Student: What is the starting design, and how does it sit on its target?

Tutor: It is a nanobody against a bacterial phasin domain-containing protein. All structures and binding effects here are model predictions, not experimental findings.

Student: Here is the target: MYTEFFKTFSDQTEKNFEPYIKFNKLVTKNVEVLTELQLNAIRTYSDLGLAQMKAASEIKDVTSLTSFNSQQLGVLNKLSQQMMDDSKKLQNIAKEFKDDVEKLASENLKTVTPA

And the starting nanobody, numbered sequentially along its chain: QVQLQESGGGLVQAGGSLRLSCAASGNISNIYLMGWYRQAPGKERELVASITLLGRTNYADSVKGRFTISRDNAKNTVYLQMNSLKPEDTAVYYCAAMDFYDYSSNPGNPDAYAYWGQGTQVTVSS

Backbone model:
């Protein structure tokens, strides 16, 4: 009697918590992916900025100044492209998260309403 | 472009061990995840193991507990330690990399991997 009651209560409790555990794991996974993207972006923008600081520090005469200035439009284009690329990466990550959340919600609805 | 170079394959007896290496070179700043696929004769390519930039791993059920993937970010190299090898593990092993452009929440989706190595043969004799 008490053993079967405890088992039944334990089984029902695990069933009630499973959706929250799955959702927390999904949120944790998404935070990890966003953290990885942020760290990769910091590295990329820092490398670009360092390259620009090195190029500026090498300006010594009219020739090197003219060369530096002529490259600035290309640097702006690379920066703009990188920012657009990062936006596309974020959009894809958000879409994957949304799709995963919708799948989990659909599975939960079927589980919670057995009748 | 990213280039992936595998090494460490070969012939080993059942129960033995091998360690595969995959060195990434080129423009690696966009790489999110690196992993190993394998393809046995007459079978489709399947995910063996993957590891993200921060070290989150994923393993095929058939290799859990026997294979370990690791990553050395300073060398841009991914390793697959294969222990307790079985004849069923005989395949060509491919290194693959996924960038953030093609991010997929499923590391077992080969279409999400932009870069592939040439492959290295692993043969496990009984």
């Amino acid at each position: 009697m008490y053993t079967e009651f405890f088992k039944t209560f334990s089984d029902q409790t695990e069933k009630n918590f499973e959706p929250y555990i799955k959702f927390n794991k999904l949120v944790t996974k998404n935070v990890e992916v966003l953290t990885e993207l942020q760290l990769n972006a910091i590295r990329t923008y820092s490398d670009l900025g360092l390259a620009q600081m090195k190029a500026a520090s090498e300006i010594k005469d009219v020739t090197s100044l003219t060369s530096f200035n002529s490259q600035q439009l290309g640097v702006l284009n690379k920066l703009s492209q990188q920012m657009m690329d990062d936006s596309k990466k974020l959009q894809n990550i958000a879409k994957e998260f949304k799709d995963d959340v919708e799948k989990l919600a659909s599975e939960n609805l079927k589980t919670v309403t057995p009748a | 472009q990213v280039q992936l170079q595998e090494s460490g394959g070969g012939l080993v007896q059942a129960g033995g061990s091998l360690r595969l290496s995959c060195a990434a070179s080129g423009n690696i700043s966009n790489i999110y995840l690196m992993g190993w696929y394998r393809q046995a004769p007459g079978k489709e390519r399947e995910l063996v193991a993957s590891i993200t930039l921060l070290g989150r791993t994923n393993y095929a059920d058939s290799v859990k507990g026997r294979f370990t993937i690791s990553r050395d970010n300073a060398k841009n190299t991914v390793y697959l330690q294969m222990n307790s090898l079985k004849p069923e593990d005989t395949a060509v092993y491919y290194c693959a990399a996924m960038d953030f452009y093609d991010y997929s929440s499923n590391p077992g989706n080969p279409d999400a991997y932009a870069y592939w190595g040439q492959g290295t043969q692993v043969t496990v004799s009984s």

Tutor: Its three loops rest on target helices. In CDR1, Ser29 and Asn30 hydrogen-bond to the target's Asn40 and Lys89, while Tyr32 leans on Glu36. CDR2 gathers around that glutamate, and its Arg56 forms a salt bridge with the target's Glu32. CDR3 lays Phe100, Tyr101 and Tyr103 across the helices, and its Ser105 bonds to the target's Lys29, Glu96 and Asp100.

Student: What happens with phenylalanine in place of the binder's Arg56, glycine in place of Asp102, histidine in place of Tyr103 and glutamine in place of Ser105?

Tutor: Predicted affinity falls, and no reliable pose emerges. Phenylalanine cannot keep the salt bridge to the target's Glu32, and histidine offers less surface to Val33 and Ile93, but neither can be singled out.

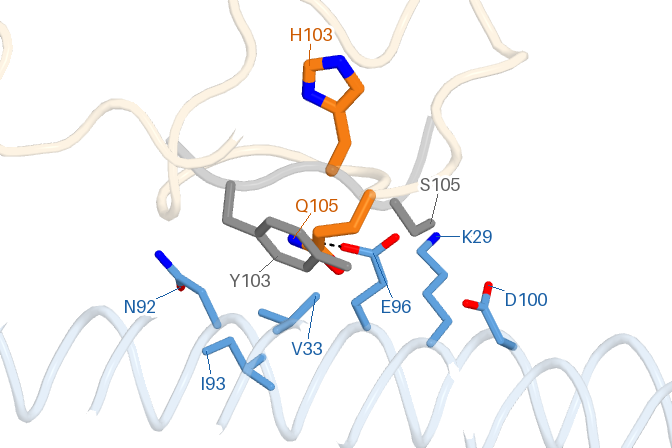
Glutamine in place of Ser105 and histidine in place of Tyr103 near the target's Lys29, Val33 and Glu96, with old side chains gray, new ones orange and target residues blue. The close-ups each come from a single predicted structure, whose polar contacts are dashed; the text counts only contacts that most of the models share.

Student: And just valine in place of the binder's Tyr32?

Tutor: The modelled interface deteriorates, leaving the placement uncertain. The ring rests on the target's Glu36, and shorter valine probably cannot fill that space.

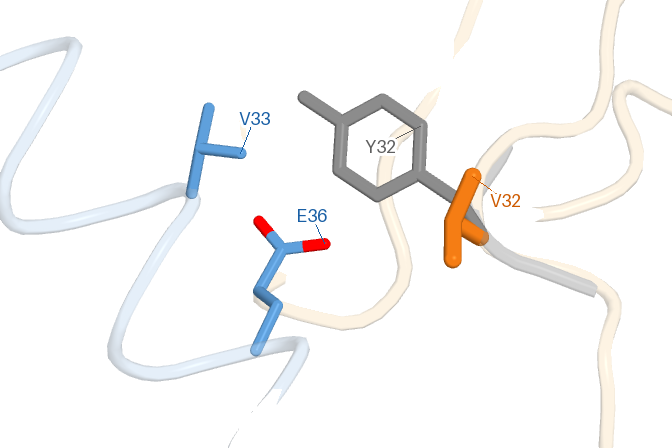
Valine in place of Tyr32, overlaid on the earlier pose by the target's Val33 and Glu36.

Student: What about asparagine in place of Tyr32, glutamate in place of Phe100, leucine in place of Tyr101 and phenylalanine in place of Tyr103?

Tutor: That variant is a poorer predicted binder, with no dependable pose. Phe100 lies against the target's Glu36 and Leu37, where an acid could be repelled or buried, though three other rings change too.

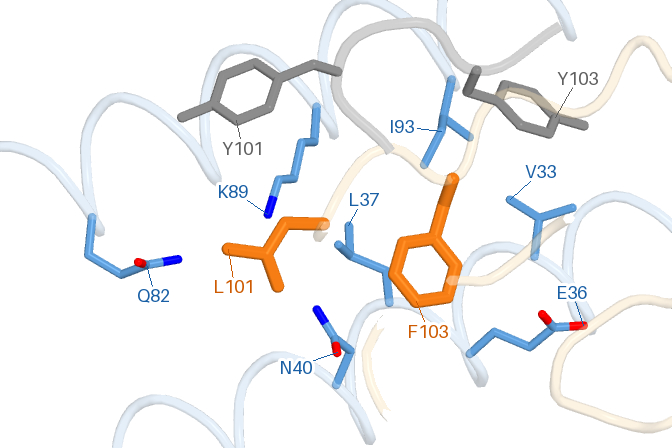
Phenylalanine in place of Tyr103 and leucine in place of Tyr101, overlaid on the earlier pose near the target's Val33, Lys89 and Ile93.

Student: Suppose we take glycine in place of Ser29, tryptophan in place of Tyr32, methionine in place of Leu53 and serine in place of Tyr101?

Tutor: The modelled interaction gets weaker, and its geometry is unresolved. Serine gives up the ring covering the target's Asp85 and Lys89, one possible cause among several.

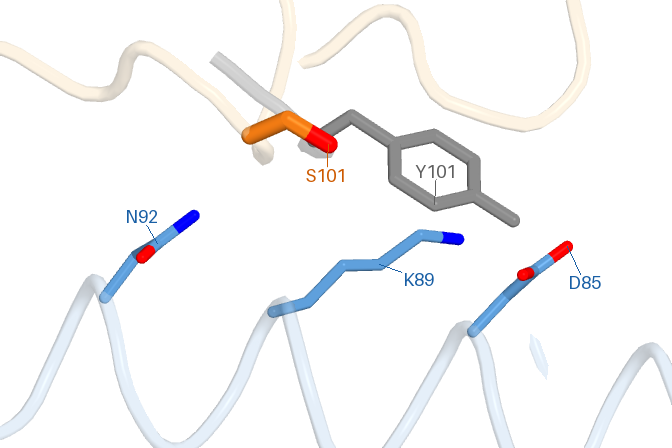
Serine in place of Tyr101 beside the target's Asp85, Lys89 and Asn92.

Student: How does threonine in place of Asp102 fare?

Tutor: Predicted affinity rises sharply, and this becomes the current lead. Either residue only grazes the target's Asn92, but the binder's Phe100 gains packing on Val33 and a backbone hydrogen bond to Asn92. Shedding a negative charge near an acid-rich surface may help the loop settle.

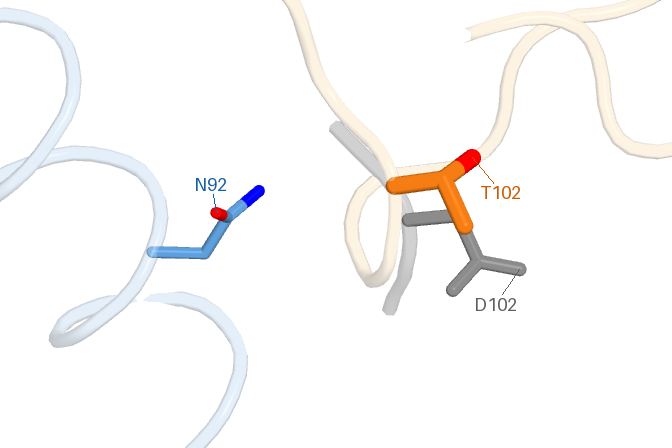
Threonine in place of Asp102 next to the target's Asn92.

Student: On that lead, what about leucine in place of Ser29, phenylalanine in place of Tyr101 and arginine in place of Ser104?

Tutor: The modelled interface deteriorates badly. Tyr101's hydroxyl, a likely partner for the target's Asp85, disappears and two small side chains grow, but without a trustworthy pose the cause stays open.

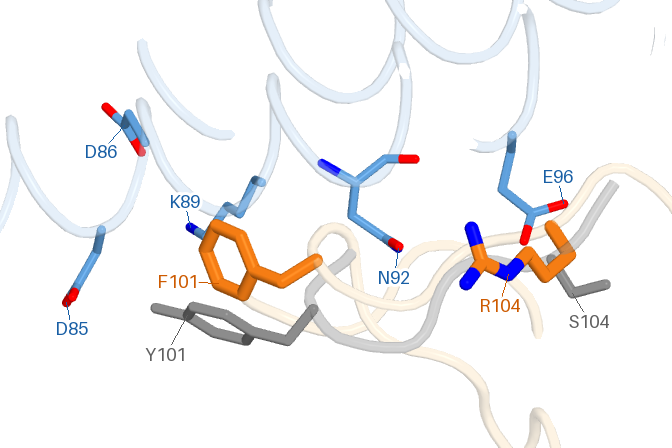
Phenylalanine in place of Tyr101 and arginine in place of Ser104, overlaid on the earlier pose near the target's Asp85, Lys89 and Glu96.

Student: And valine in place of Tyr32, now with Thr102 present?

Tutor: Predicted affinity falls steeply, and no pose is convincing. Here the tyrosine covers both Val33 and Glu36 of the target, packing that this lead seems to need.

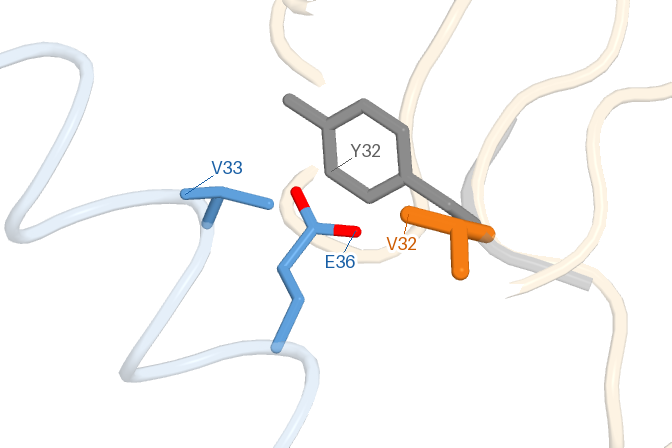
Valine in place of Tyr32, superimposed on the lead's pose beside the target's Val33 and Glu36.

Student: What does arginine in place of Ser104 do alone?

Tutor: It makes a far poorer predicted binder, with no settled position. The serine just brushes the target's Glu96. Arginine could in principle pair with that acid, but this loop may not accommodate it.

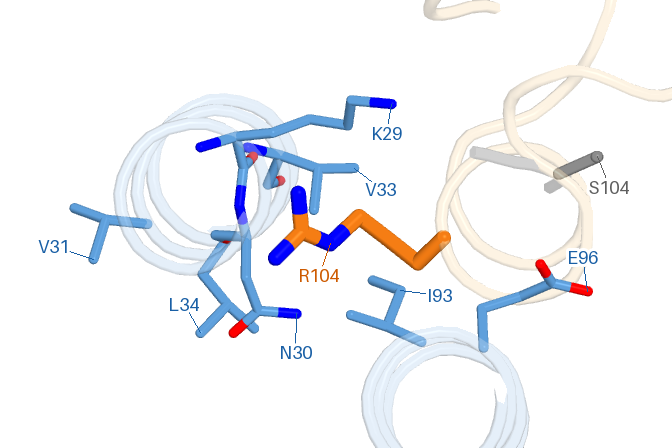
Arginine in place of Ser104, overlaid on the earlier pose near the target's Val33, Ile93 and Glu96.

Student: What if that arginine comes with phenylalanine in place of Tyr32, glutamine in place of Leu53 and glutamine in place of Arg56?

Tutor: The modelled interaction gets much weaker, again without a credible pose. The charge pairing with the target's Glu32 is removed, although Arg104 alone already does comparable harm.

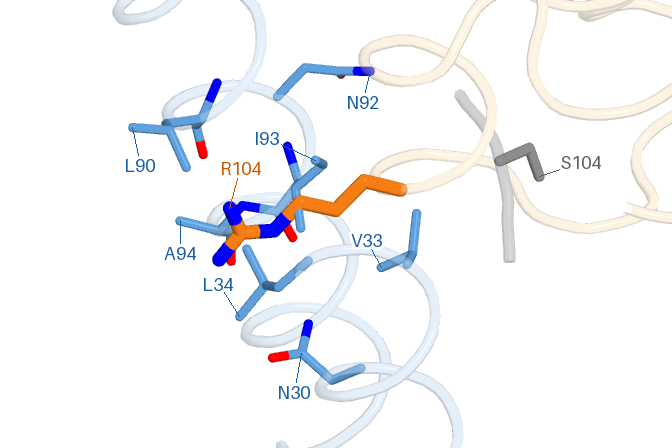
Arginine in place of Ser104, overlaid on the earlier pose among the target's Val33, Asn92 and Ile93.

Student: How about isoleucine in place of Tyr32, tryptophan in place of Arg56 and arginine in place of Ser105?

Tutor: Predicted affinity falls a long way, and the arrangement is uncertain. Tryptophan cannot form the salt bridge, and arginine may be too long for serine's niche by the target's Lys29, Glu96 and Asp100. Their effects cannot be separated from isoleucine's.

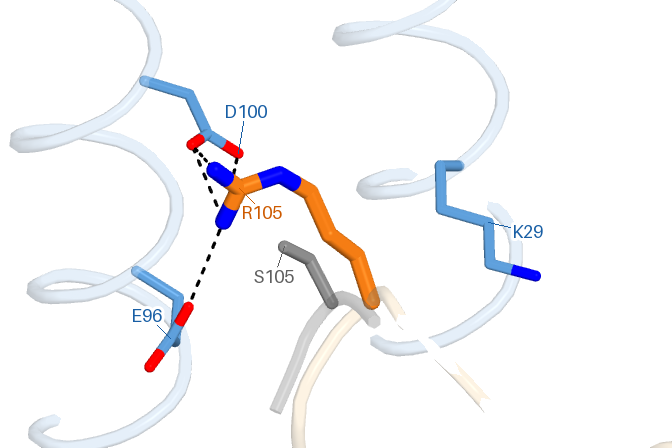
Arginine in place of Ser105 by the target's Lys29, Glu96 and Asp100.

Student: And aspartate in place of the binder's Asn30, glutamine in place of Leu53, phenylalanine in place of Tyr101 and threonine in place of Ser105?

Tutor: The modelled interface improves, so all four enter the current lead. Asp30 turns a hydrogen bond with the target's Lys89 into a salt bridge. Phe101 loses the bond to Asp85 but adds packing on Lys88. Gln53 keeps the backbone bond to Glu36 with less packing, and Thr105 holds Asp100 while losing backbone bonds to Lys29 and Glu96. The new charge pair plausibly helps, but no replacement is isolated.

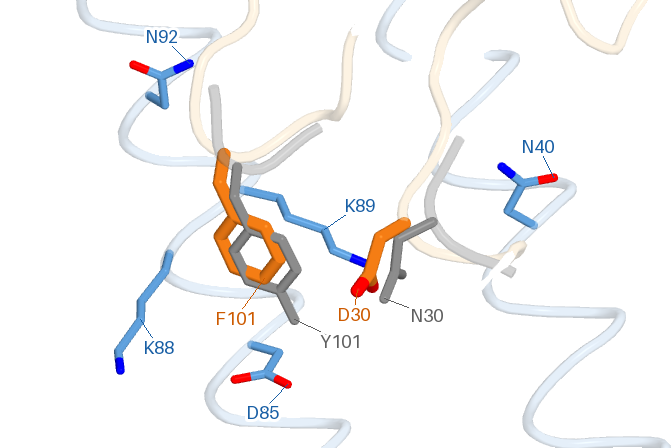
Phenylalanine in place of Tyr101 and aspartate in place of Asn30 near the target's Asp85, Lys88 and Lys89.

Student: From there, what about leucine in place of Ser29, valine in place of Tyr32 and arginine in place of Ser104?

Tutor: This is a much poorer predicted binder, lacking a reliable pose. Ser29 has only glancing contacts to lose, while the other two replacements have each hurt alone and are likelier causes.

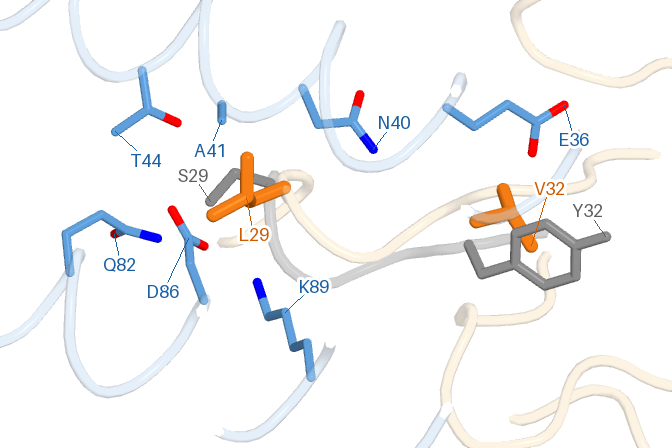
Leucine in place of Ser29 and valine in place of Tyr32 near the target's Glu36, Asn40 and Thr44.

Student: And only arginine in place of Ser104 on this lead?

Tutor: Predicted affinity falls heavily. Where serine skims the target's Glu96, arginine packs on it and Ile93, hydrogen-bonds to the target's Asn30 and forms a salt bridge with Asp100. However, the nanobody adopts a different pose, so attractive local contacts may come at the expense of the overall fit.

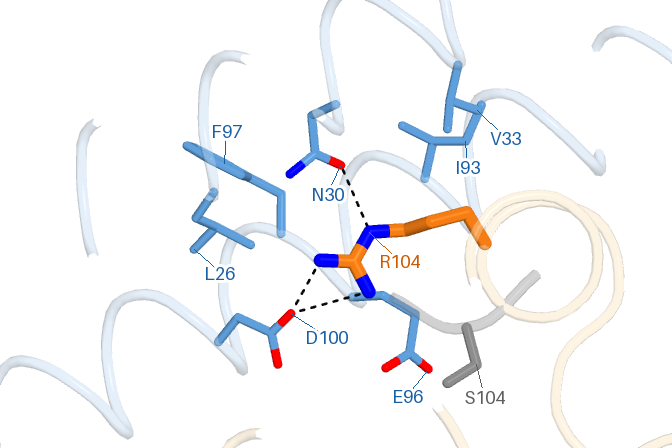
Arginine in place of Ser104 among the target's Asn30, Ile93, Glu96 and Asp100.

Student: What about valine in place of Tyr32, threonine in place of Asp99 and arginine in place of Ser104?

Tutor: The modelled interaction gets stronger, making this the current lead. Arg104 now forms a salt bridge with the target's Glu96 and a hydrogen bond with Asn92. Val32 touches only Val33, while the binder's Gln53 picks up packing on Glu36 and Thr105 bonds to Glu96. Tyr103 loses its packing on the target's Ile93.

Neither aspartate nor threonine at 99 steadily touches the target, so contacts don't explain its role. Since Val32 and Arg104 fare badly alongside Asp99, threonine may let the loop accommodate them, though it is never tried alone.

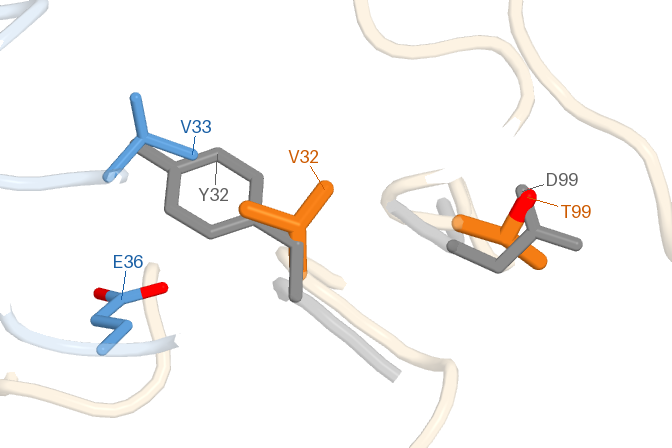
Valine in place of Tyr32 and threonine in place of Asp99, with the target's Val33 and Glu36.

Student: What follows from glycine in place of Ser29, methionine in place of Val32, isoleucine in place of Leu54 and glycine in place of Phe100?

Tutor: The modelled interface deteriorates severely, and no pose stands out. Losing Phe100's ring, which spans the target's Val33, Glu36, Leu37 and Lys89, is my main suspect, though the others may contribute.

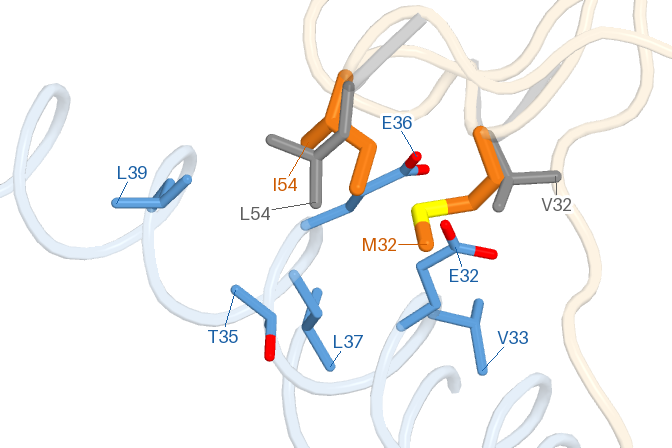
Isoleucine in place of Leu54 and methionine in place of Val32, overlaid on the earlier pose near the target's Val33, Thr35 and Glu36.

Student: And leucine in place of Ser29 by itself?

Tutor: Predicted affinity is essentially unchanged, so the lead keeps serine. The hydrogen bond to the target's Asn40 uses the backbone and survives. Leucine adds packing on Asn40 and Arg43, apparently without net benefit.

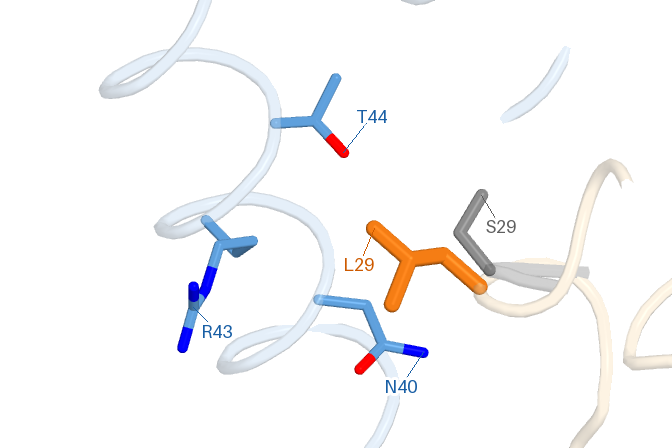
Leucine in place of Ser29 beside the target's Asn40, Arg43 and Thr44.

Student: Which design is best overall?

Tutor: The one carrying Asp30, Val32, Gln53, Thr99, Phe101, Thr102, Arg104 and Thr105. It is a far better predicted binder than the start, with a confidently modelled interface.

Its sequence is: QVQLQESGGGLVQAGGSLRLSCAASGNISDIVLMGWYRQAPGKERELVASITQLGRTNYADSVKGRFTISRDNAKNTVYLQMNSLKPEDTAVYYCAAMTFFTYRTNPGNPDAYAYWGQGTQVTVSS

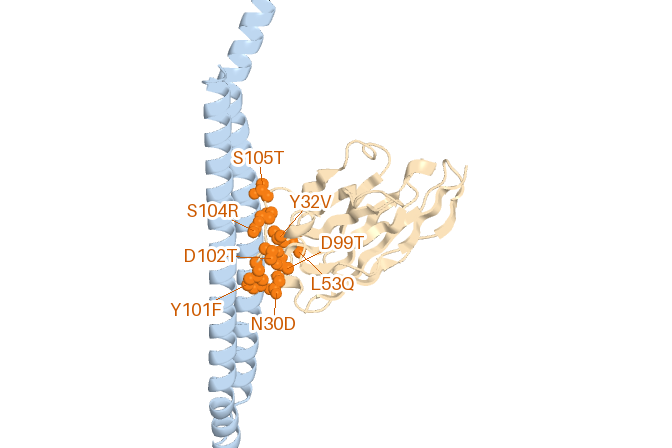
The whole final complex, with the target pale blue, the binder pale orange and side chains that differ from the start as orange spheres.

Student: So what does this target want from a binder?

Tutor: The predictions favor an aromatic core, with rings at binder positions 100, 101 and 103 covering the target's Val33, Leu37, Lys88 and Lys89, and their backbone bonding to Asn92. Around it they favor complementary charges: binder Asp30 against Lys89, Arg56 against Glu32 and Arg104 against Glu96. Binder residues 52 to 54 supply hydrogen bonds to the target's Glu36, and a small hydroxyl side chain at 105 suits its Asp100.

The clearest single gain is threonine in place of Asp102. Valine at 32 and arginine at 104 are favored only together and with Thr99, so avoid introducing either alone. Be wary, too, of stripping the central rings or Arg56, although that evidence comes from combined replacements.